Substitutions in a nanobody against acylphosphatase

The target is an acylphosphatase from Lactobacillaceae, and the binder is a nanobody (VHH). Every structure and outcome described here is a computational prediction, with no laboratory measurement behind it.

Target sequence: MRKEIYLYGDTSFGGAKYFAQQNAMTLNLTGLSKKDKEKIIIEVQGPESTLDKYLKKVSKGSPFFKVTKVESKDIDEVSKEKTFAIK

Starting design: EVQLVESGGGLVQPGGSLRLSCAASGRTSSILITGWFRQAPGQEREFVALIIIPDGSTDYSDSAKGRFTISRDNAKNTVYLQMNSLKPEDTGVYFCAADVRLGDIQDYWGQGTQVTVSS

Here is the predicted structure of the unmutated complex.
Amino acid sequence: MRKEIYLYGDTSFGGAKYFAQQNAMTLNLTGLSKKDKEKIIIEVQGPESTLDKYLKKVSKGSPFFKVTKVESKDIDEVSKEKTFAIK
Amino acid sequence: EVQLVESGGGLVQPGGSLRLSCAASGRTSSILITGWFRQAPGQEREFVALIIIPDGSTDYSDSAKGRFTISRDNAKNTVYLQMNSLKPEDTGVYFCAADVRLGDIQDYWGQGTQVTVSS
């Protein structure tokens, strides 16, 4: 399963993309994160139950990224993806 | 269950240097990101620097770039902020903060260490 997640918040410093990546790597999820104005766009792929845990964690934010709004949707899988890239 | 303790603050003249330490204890293997914020009286906390604990990548605020360096010693579970060319505008309480692995949604902050830059 693959999800596209928009995390809205203060993106003025670069911690948010690393926050997204490191939590995904801890869960052995693949995908990417990128910054777009006042949001971080995440695509993340793996088992549905693991994606649900990931979404809950990143929606809470951290000291390094305060999340004000979250949107997510299911998207098509990417075959043979092995990493979580920062774009 | 992570505890963060800052040290190394003090009084220094403009142009001087200080090295702050953030010692972590508890479930330190769960830490993913450690960083520094600072707060002057009457101001909001502002981001200074961060380090990604597993791979060592760093990021800095514009005011810190070129003057401050964040680093880690994983054997000691300690993150350092080397502050050079200090200015009166750097005066404030410096806080260490951490983000941890999934399953723990609590923010982790130290109590702060005072840095005063004054002639």

Residues are numbered sequentially along each chain, not by an antibody scheme. The starting design lies across a helical face of the target and a neighbouring loop. Binder residues Ile33, Phe37, Leu50, Ala97 and Trp109 gather around the target loop's Pro63 and Phe64. On the helical face, Leu32 in CDR1 meets target Gln22 and Asn23, while Ile52 in CDR2 meets target Tyr18 and Gln22. In CDR3, Asp99 and Asp107 form salt bridges with target Lys57 and Lys66, respectively.

This design is the first reference. Each new design is made from the current reference and replaces it only if it scores better.

1. Y108F leaves the modelled interface about as good as before. Neither ring at this CDR3 position makes a lasting contact with the target, so the tyrosine hydroxyl appears dispensable. The reference keeps Tyr108.

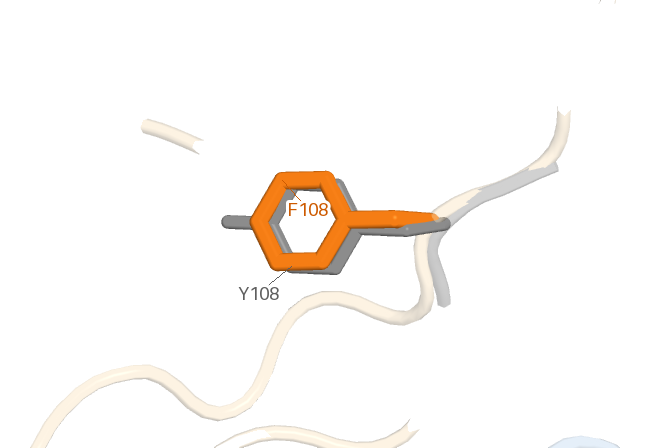
Y108F, with the old side chain gray and the new one orange; target residues, blue in close-ups, are too distant to appear here. In every panel, a dashed line is a polar contact in that particular model; only those that persist from model to model count as bonds in the text.

2. R101K/D107N scores level with the reference and is not kept. Binder Lys101 rests against target Thr26 as the arginine does. Neutral Asn107 gives up the salt bridge to target Lys66 but lies against target Ser62 and Pro63. That charge pair may be worth little, as is common when water competes for both partners.

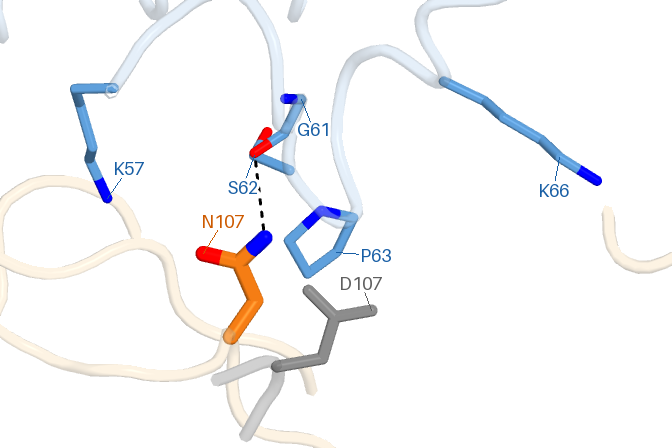
D107N beside target Ser62, Pro63 and Lys66.

3. I52L/D107G is expected neither to help nor to hurt, so the reference stands. In CDR2, Leu52 covers target Tyr18 and Gln22 just as isoleucine does. Binder Gly107 loses the salt bridge and only grazes target Pro63. Elsewhere, binder Asp59 loses its hydrogen bond to target Gly14, while the backbone of Ile105 gains one to target Lys57, so gains and losses may cancel.

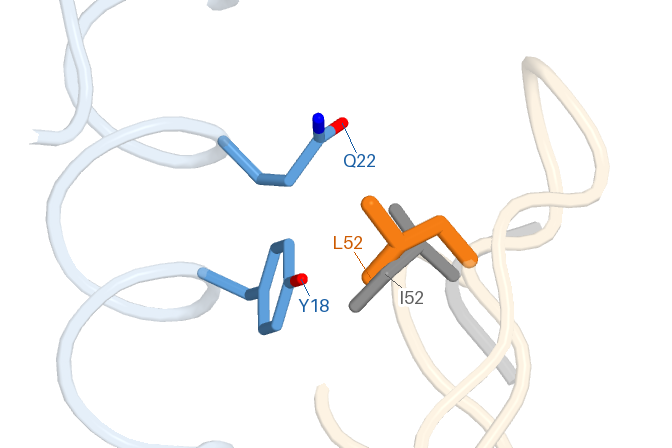
I52L next to target Tyr18 and Gln22.

4. D104M makes no appreciable difference to the score and is set aside. Asp104 in CDR3 hydrogen-bonds to target Lys57 through its backbone, whereas Met104 only brushes that lysine. The hydrophobic side chain apparently finds little to cover.

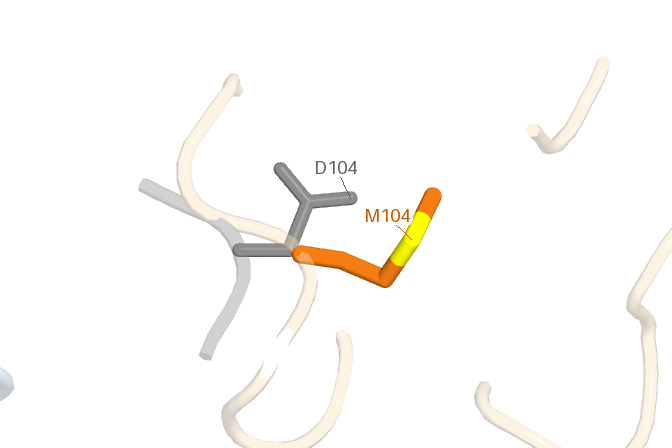
D104M, with no target residue near enough to draw.

5. With A97P/I105F, the modelled interface again holds steady. In CDR3, Pro97 reaches target Phe64 as well as Pro63, and Phe105 reaches target Lys57 as well as Lys60. Touching more residues does not by itself make a better design, and the reference is unchanged.

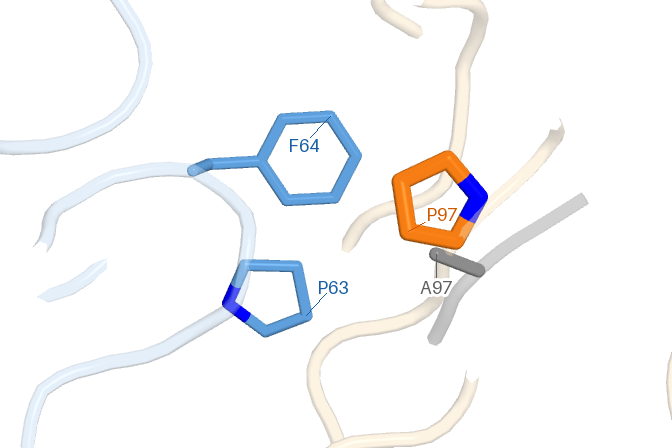
A97P against target Pro63 and Phe64.

6. P54A/A98M/L102F improves the modelled interface and becomes the reference. The substituted residues' own contacts do not explain this. Ala54 in CDR2 has less contact with target Gln22, and Met98 in CDR3 stays at the fringe of the target loop. Binder Phe102 merely skims target Lys57, where leucine lies against target Leu27, Lys53 and Lys57. The benefit may be indirect, since binder Leu32 now reaches target Thr26 and binder Asp99 gains a hydrogen bond to target Asn23. No single substitution can be credited.

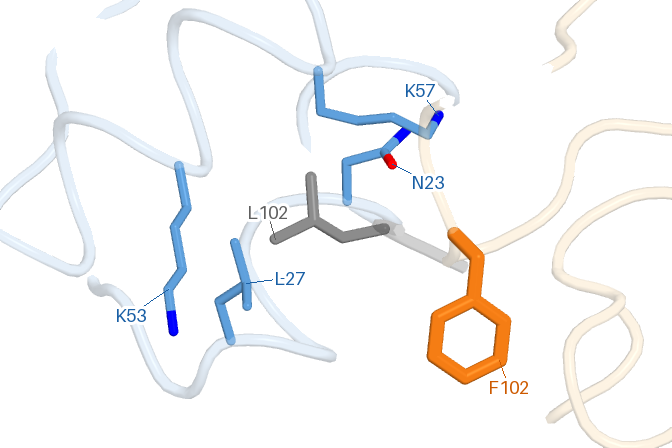
L102F among target Asn23, Leu27, Lys53 and Lys57.

7. G103L is superior by the score and is carried forward. This CDR3 position keeps its backbone hydrogen bond to target Lys60, and the new side chain settles against target Lys56 and Lys57. Lysine has a long hydrocarbon stem beneath its charge, so nonpolar contact with those stems is a plausible source of the gain.

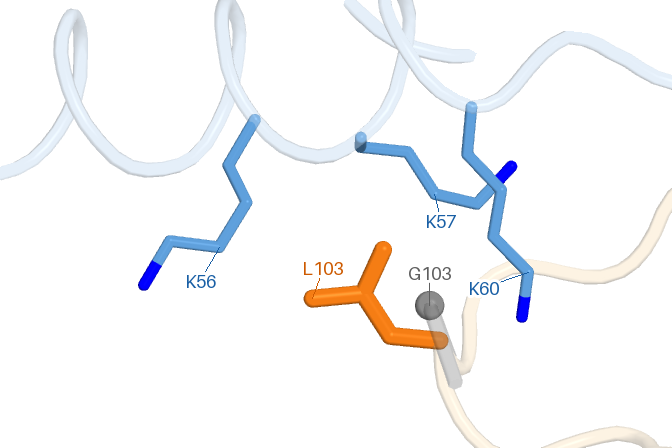
G103L alongside target Lys56, Lys57 and Lys60.

8. I33L/G35I/Y108W is expected to hurt badly and is discarded. The binder can no longer be placed reliably, so only the old contacts offer clues. In the reference, Ile33 in CDR1 fits among target Tyr18, Phe19, Gln22 and Phe64, Gly35 sits at the edge of target Phe64, and Tyr108 now touches target Pro63. Altered branching or added bulk could disturb this fit, but the three effects cannot be separated.

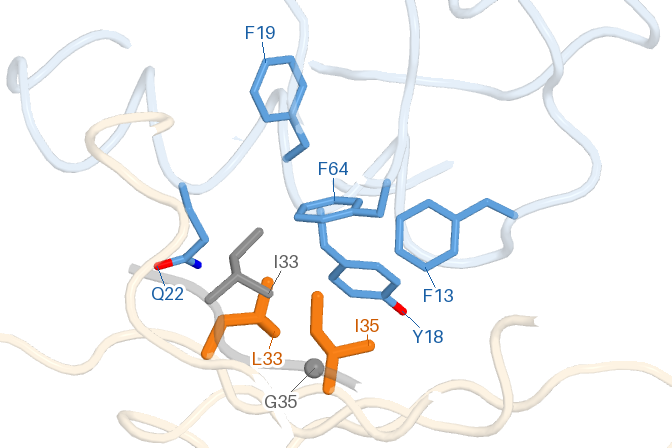
I33L/G35I with target Phe13, Tyr18, Phe19, Gln22 and Phe64.

9. Under L50R/D99E, the modelled interface deteriorates, and the reference stays. Arg50 in CDR2 still touches target Phe64 but loses leucine's contact with target Tyr18. Binder Glu99 hydrogen-bonds to target Ser62, giving up aspartate's links to target Phe19, Asn23 and Lys57, and the whole binder shifts. A charge among aromatic rings may be unwelcome, and an acid one carbon longer may overshoot its partners.

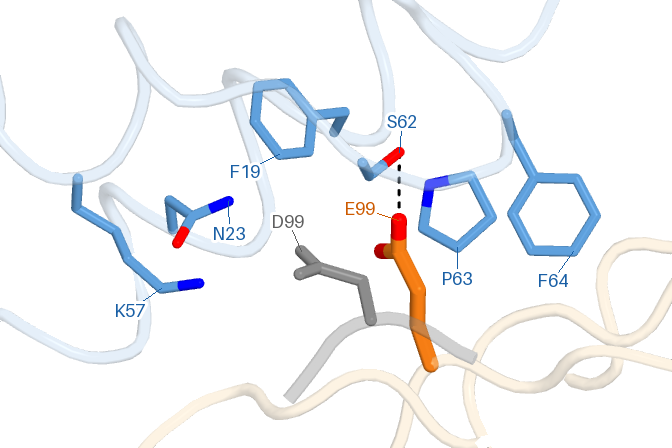
D99E amid target Phe19, Asn23, Lys57, Ser62 and Phe64.

10. D99N/F102S is far inferior by the score and is dropped. Binder Asn99 occupies much the same place as aspartate but lacks both the salt bridge to target Lys57 and the hydrogen bond to target Asn23. Ser102 trades a light touch on target Lys57 for a backbone hydrogen bond, while binder Ile33 and Leu50 lose contacts. The missing charge is a likely cause, though it is not tested alone.

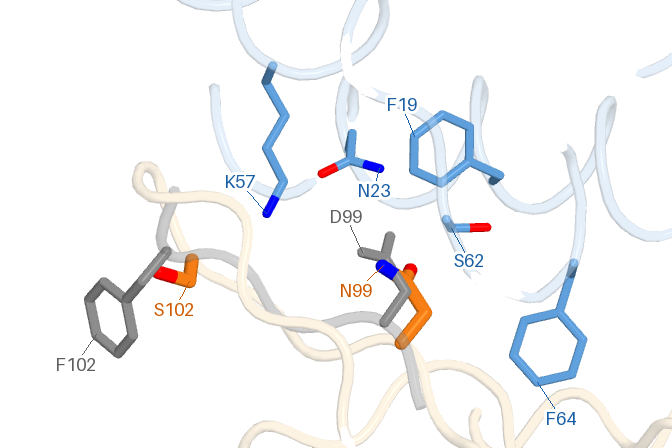
D99N/F102S near target Phe19, Asn23, Lys57 and Phe64.

11. G35Q/L103G makes the modelled interface deteriorate sharply and is not retained. No dependable binding position emerges. Restoring binder Gly103 removes the side chain that helps in design 7, while Gln35 adds polar bulk close to target Phe64. Both designs that enlarge binder Gly35 fare this way, which suggests there is little room there.

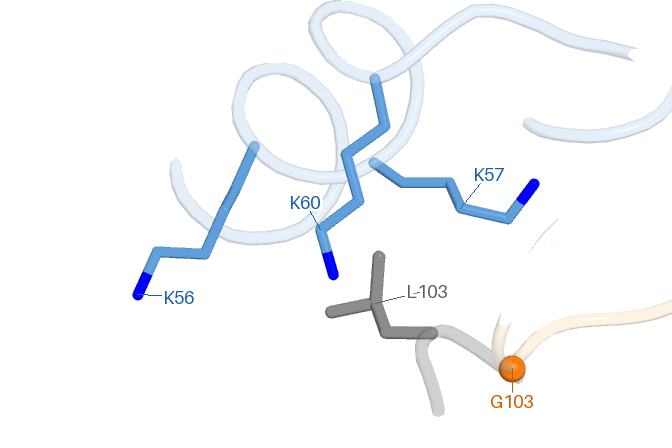
L103G by target Lys56, Lys57 and Lys60.

12. I52L/D104E is expected to help, and both substitutions enter the reference. Binder Leu52 keeps the contacts with target Tyr18 and Gln22, Glu104 loses aspartate's faint touch on target Lys60, and the backbone of Leu103 loses its hydrogen bond to that lysine. These contacts do not account for the gain. I52L also appears in design 3, where the score does not move, so its value may depend on the accompanying residues.

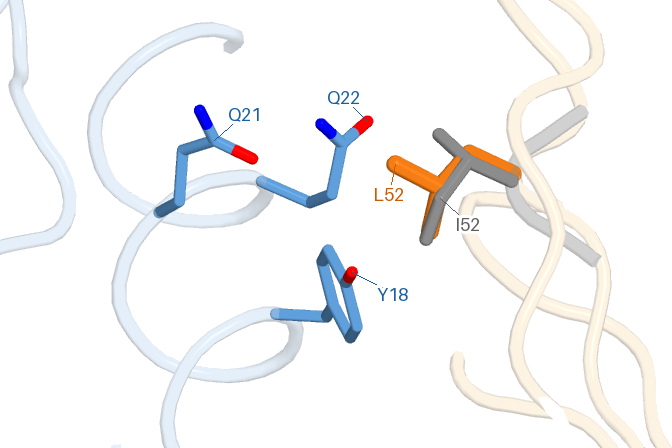
I52L facing target Tyr18, Gln21 and Gln22.

13. L52E/M98A scores far below the reference and is rejected. Binder Glu52 stays against target Tyr18 but loses target Gln22, while Ala98 remains as peripheral as methionine. New contacts form elsewhere, yet binder Leu32 lets go of target Asn23 and Thr26, and Ile33 of target Tyr18. The cost of stripping water from a carboxylate at position 52 may be responsible, although Met98 could also be supporting the shape of CDR3.

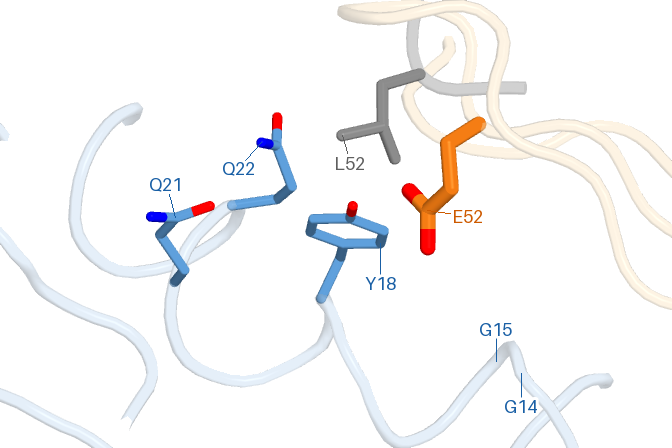
L52E with target Gly14, Gly15, Tyr18, Gln21 and Gln22.

14. With I53M/L103P, the modelled interface improves, giving a new reference. Position 53 in CDR2 has no persistent target contact before or after, and Pro103 gives up leucine's contacts with target Lys57 and Lys60. Nearby, however, binder Arg101 now touches and hydrogen-bonds to target Thr26, and Phe102 meets target Lys53. Proline restricts the backbone and may position these neighbours better, though a contribution from Met53 cannot be excluded.

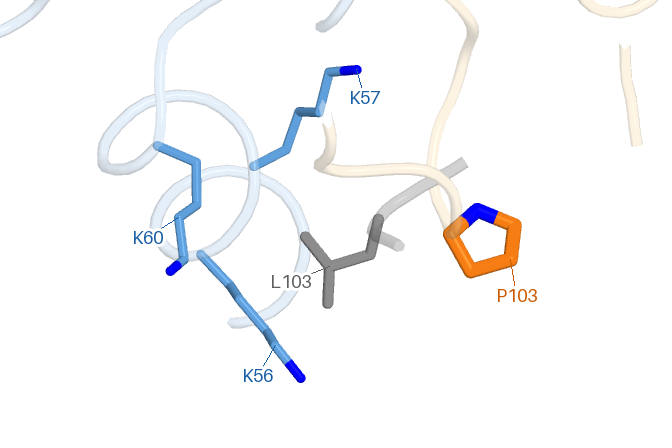
L103P near target Lys56, Lys57 and Lys60.

15. R101M/I105Q is inferior by the score, so neither substitution is kept. Binder Met101 still rests on target Thr26 but loses arginine's hydrogen bond. Gln105 abandons isoleucine's contacts with target Lys57 and Lys60, perhaps because an amide suits the lysine stems poorly. Binder Phe102 also parts from target Lys53, and contacts gained elsewhere apparently fail to compensate.

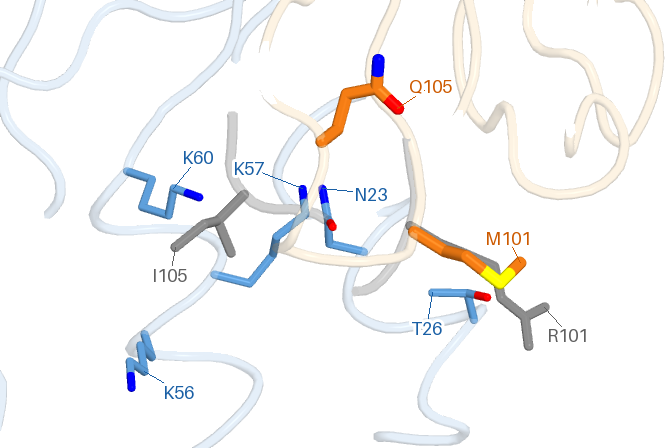
R101M/I105Q with target Asn23, Thr26, Lys57 and Lys60.

16. L32F/Y108H is expected to hurt considerably, and the reference holds. In CDR1, Phe32 keeps target Gln22 but exchanges target Asn23 and Thr26 for Phe19. Binder His108 loses a marginal contact with target Pro63, and binder Asp99 hydrogen-bonds to target Ser62 instead of Asn23. The larger ring at position 32 may unsettle this network, though its effect is not isolated.

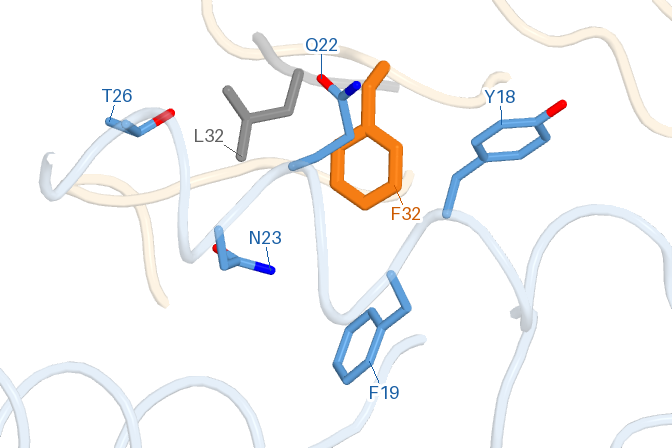
L32F against target Phe19, Gln22, Asn23 and Thr26.

17. L52D/D99L brings a large deterioration in the modelled interface and is discarded. The binder shifts, and its Asp52 gains a salt bridge to target Lys17 and a hydrogen bond to target Tyr18 while losing target Gln22. Of aspartate's partners, binder Leu99 retains only target Phe64. The new polar bonds seem a poor exchange for the network around position 99.

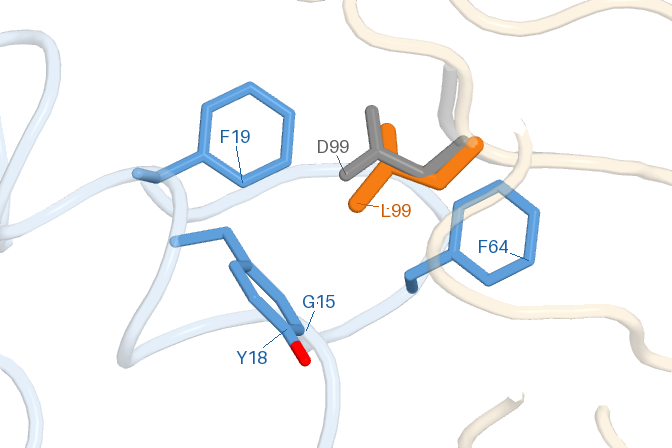
D99L with target Gly15, Tyr18, Phe19 and Phe64, the old binder overlaid on the new pose.

18. I33Y/L52R/D107N is greatly inferior by the score and is not adopted. Its placement is too uncertain to assign contacts. In the reference, binder Ile33 and Leu52 share target Tyr18 and Gln22, and Asp107 lies against target Ser62 and Pro63. Since D107N is tolerated in design 2, suspicion falls on the bulkier Tyr33 and the long, charged Arg52.

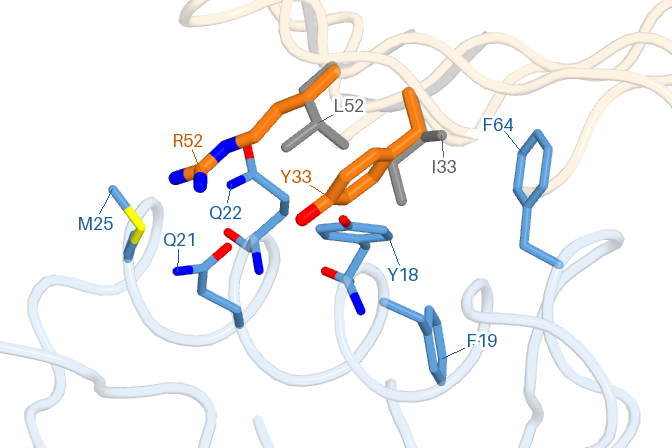
I33Y/L52R overlaid on the earlier design's pose, beside target Tyr18, Phe19, Gln22 and Phe64.

The best design overall is design 14, which is far superior to the start by the score and has a confidently predicted interface. Relative to the start, it carries I52L/I53M/P54A/A98M/L102F/G103P/D104E.

Final sequence: EVQLVESGGGLVQPGGSLRLSCAASGRTSSILITGWFRQAPGQEREFVALILMADGSTDYSDSAKGRFTISRDNAKNTVYLQMNSLKPEDTGVYFCAMDVRFPEIQDYWGQGTQVTVSS

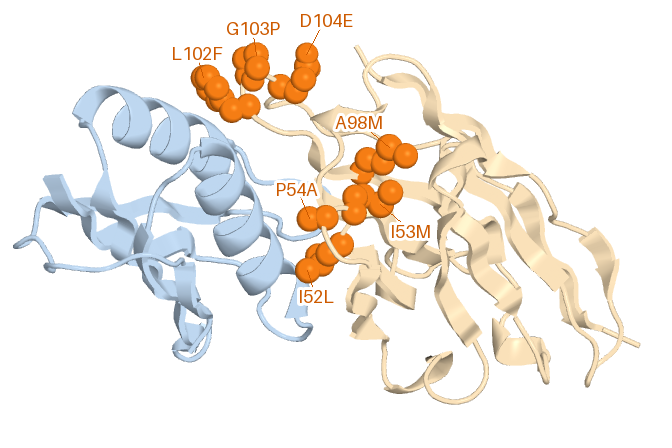
The final complex, with the target pale blue, the binder pale orange and side chains that differ from the start as orange spheres.

Against this target, the predictions favor a closely fitted hydrophobic surface around a precisely placed acid. Binder Leu32, Ile33, Leu50 and Leu52 provide medium-sized aliphatic side chains for the helical face around target Tyr18 and Gln22. The framework aromatics Phe37, Phe47 and Trp109, which are never varied, cover target Phe13, Pro63 and Phe64. Binder Asp99 links target Asn23 and Lys57, and every design that lengthens it or removes its charge scores lower, though always alongside another substitution.

Along CDR3, the favored combination has a hydrogen-bonding arginine at 101 for target Thr26 and a hydrophobic residue at 105 for the stems of target Lys57 and Lys60. Leucine at binder position 103 is predicted to help, and proline there belongs to a design that does better still. Binder positions 104 and 107 appear more tolerant.

The predictions argue against charge at binder positions 50 and 52, large rings at 32 and 33, and bulky replacements for Gly35, with the caution that all of this evidence comes from combined substitutions. They favor keeping the central contacts intact and adjusting the loop residues around them.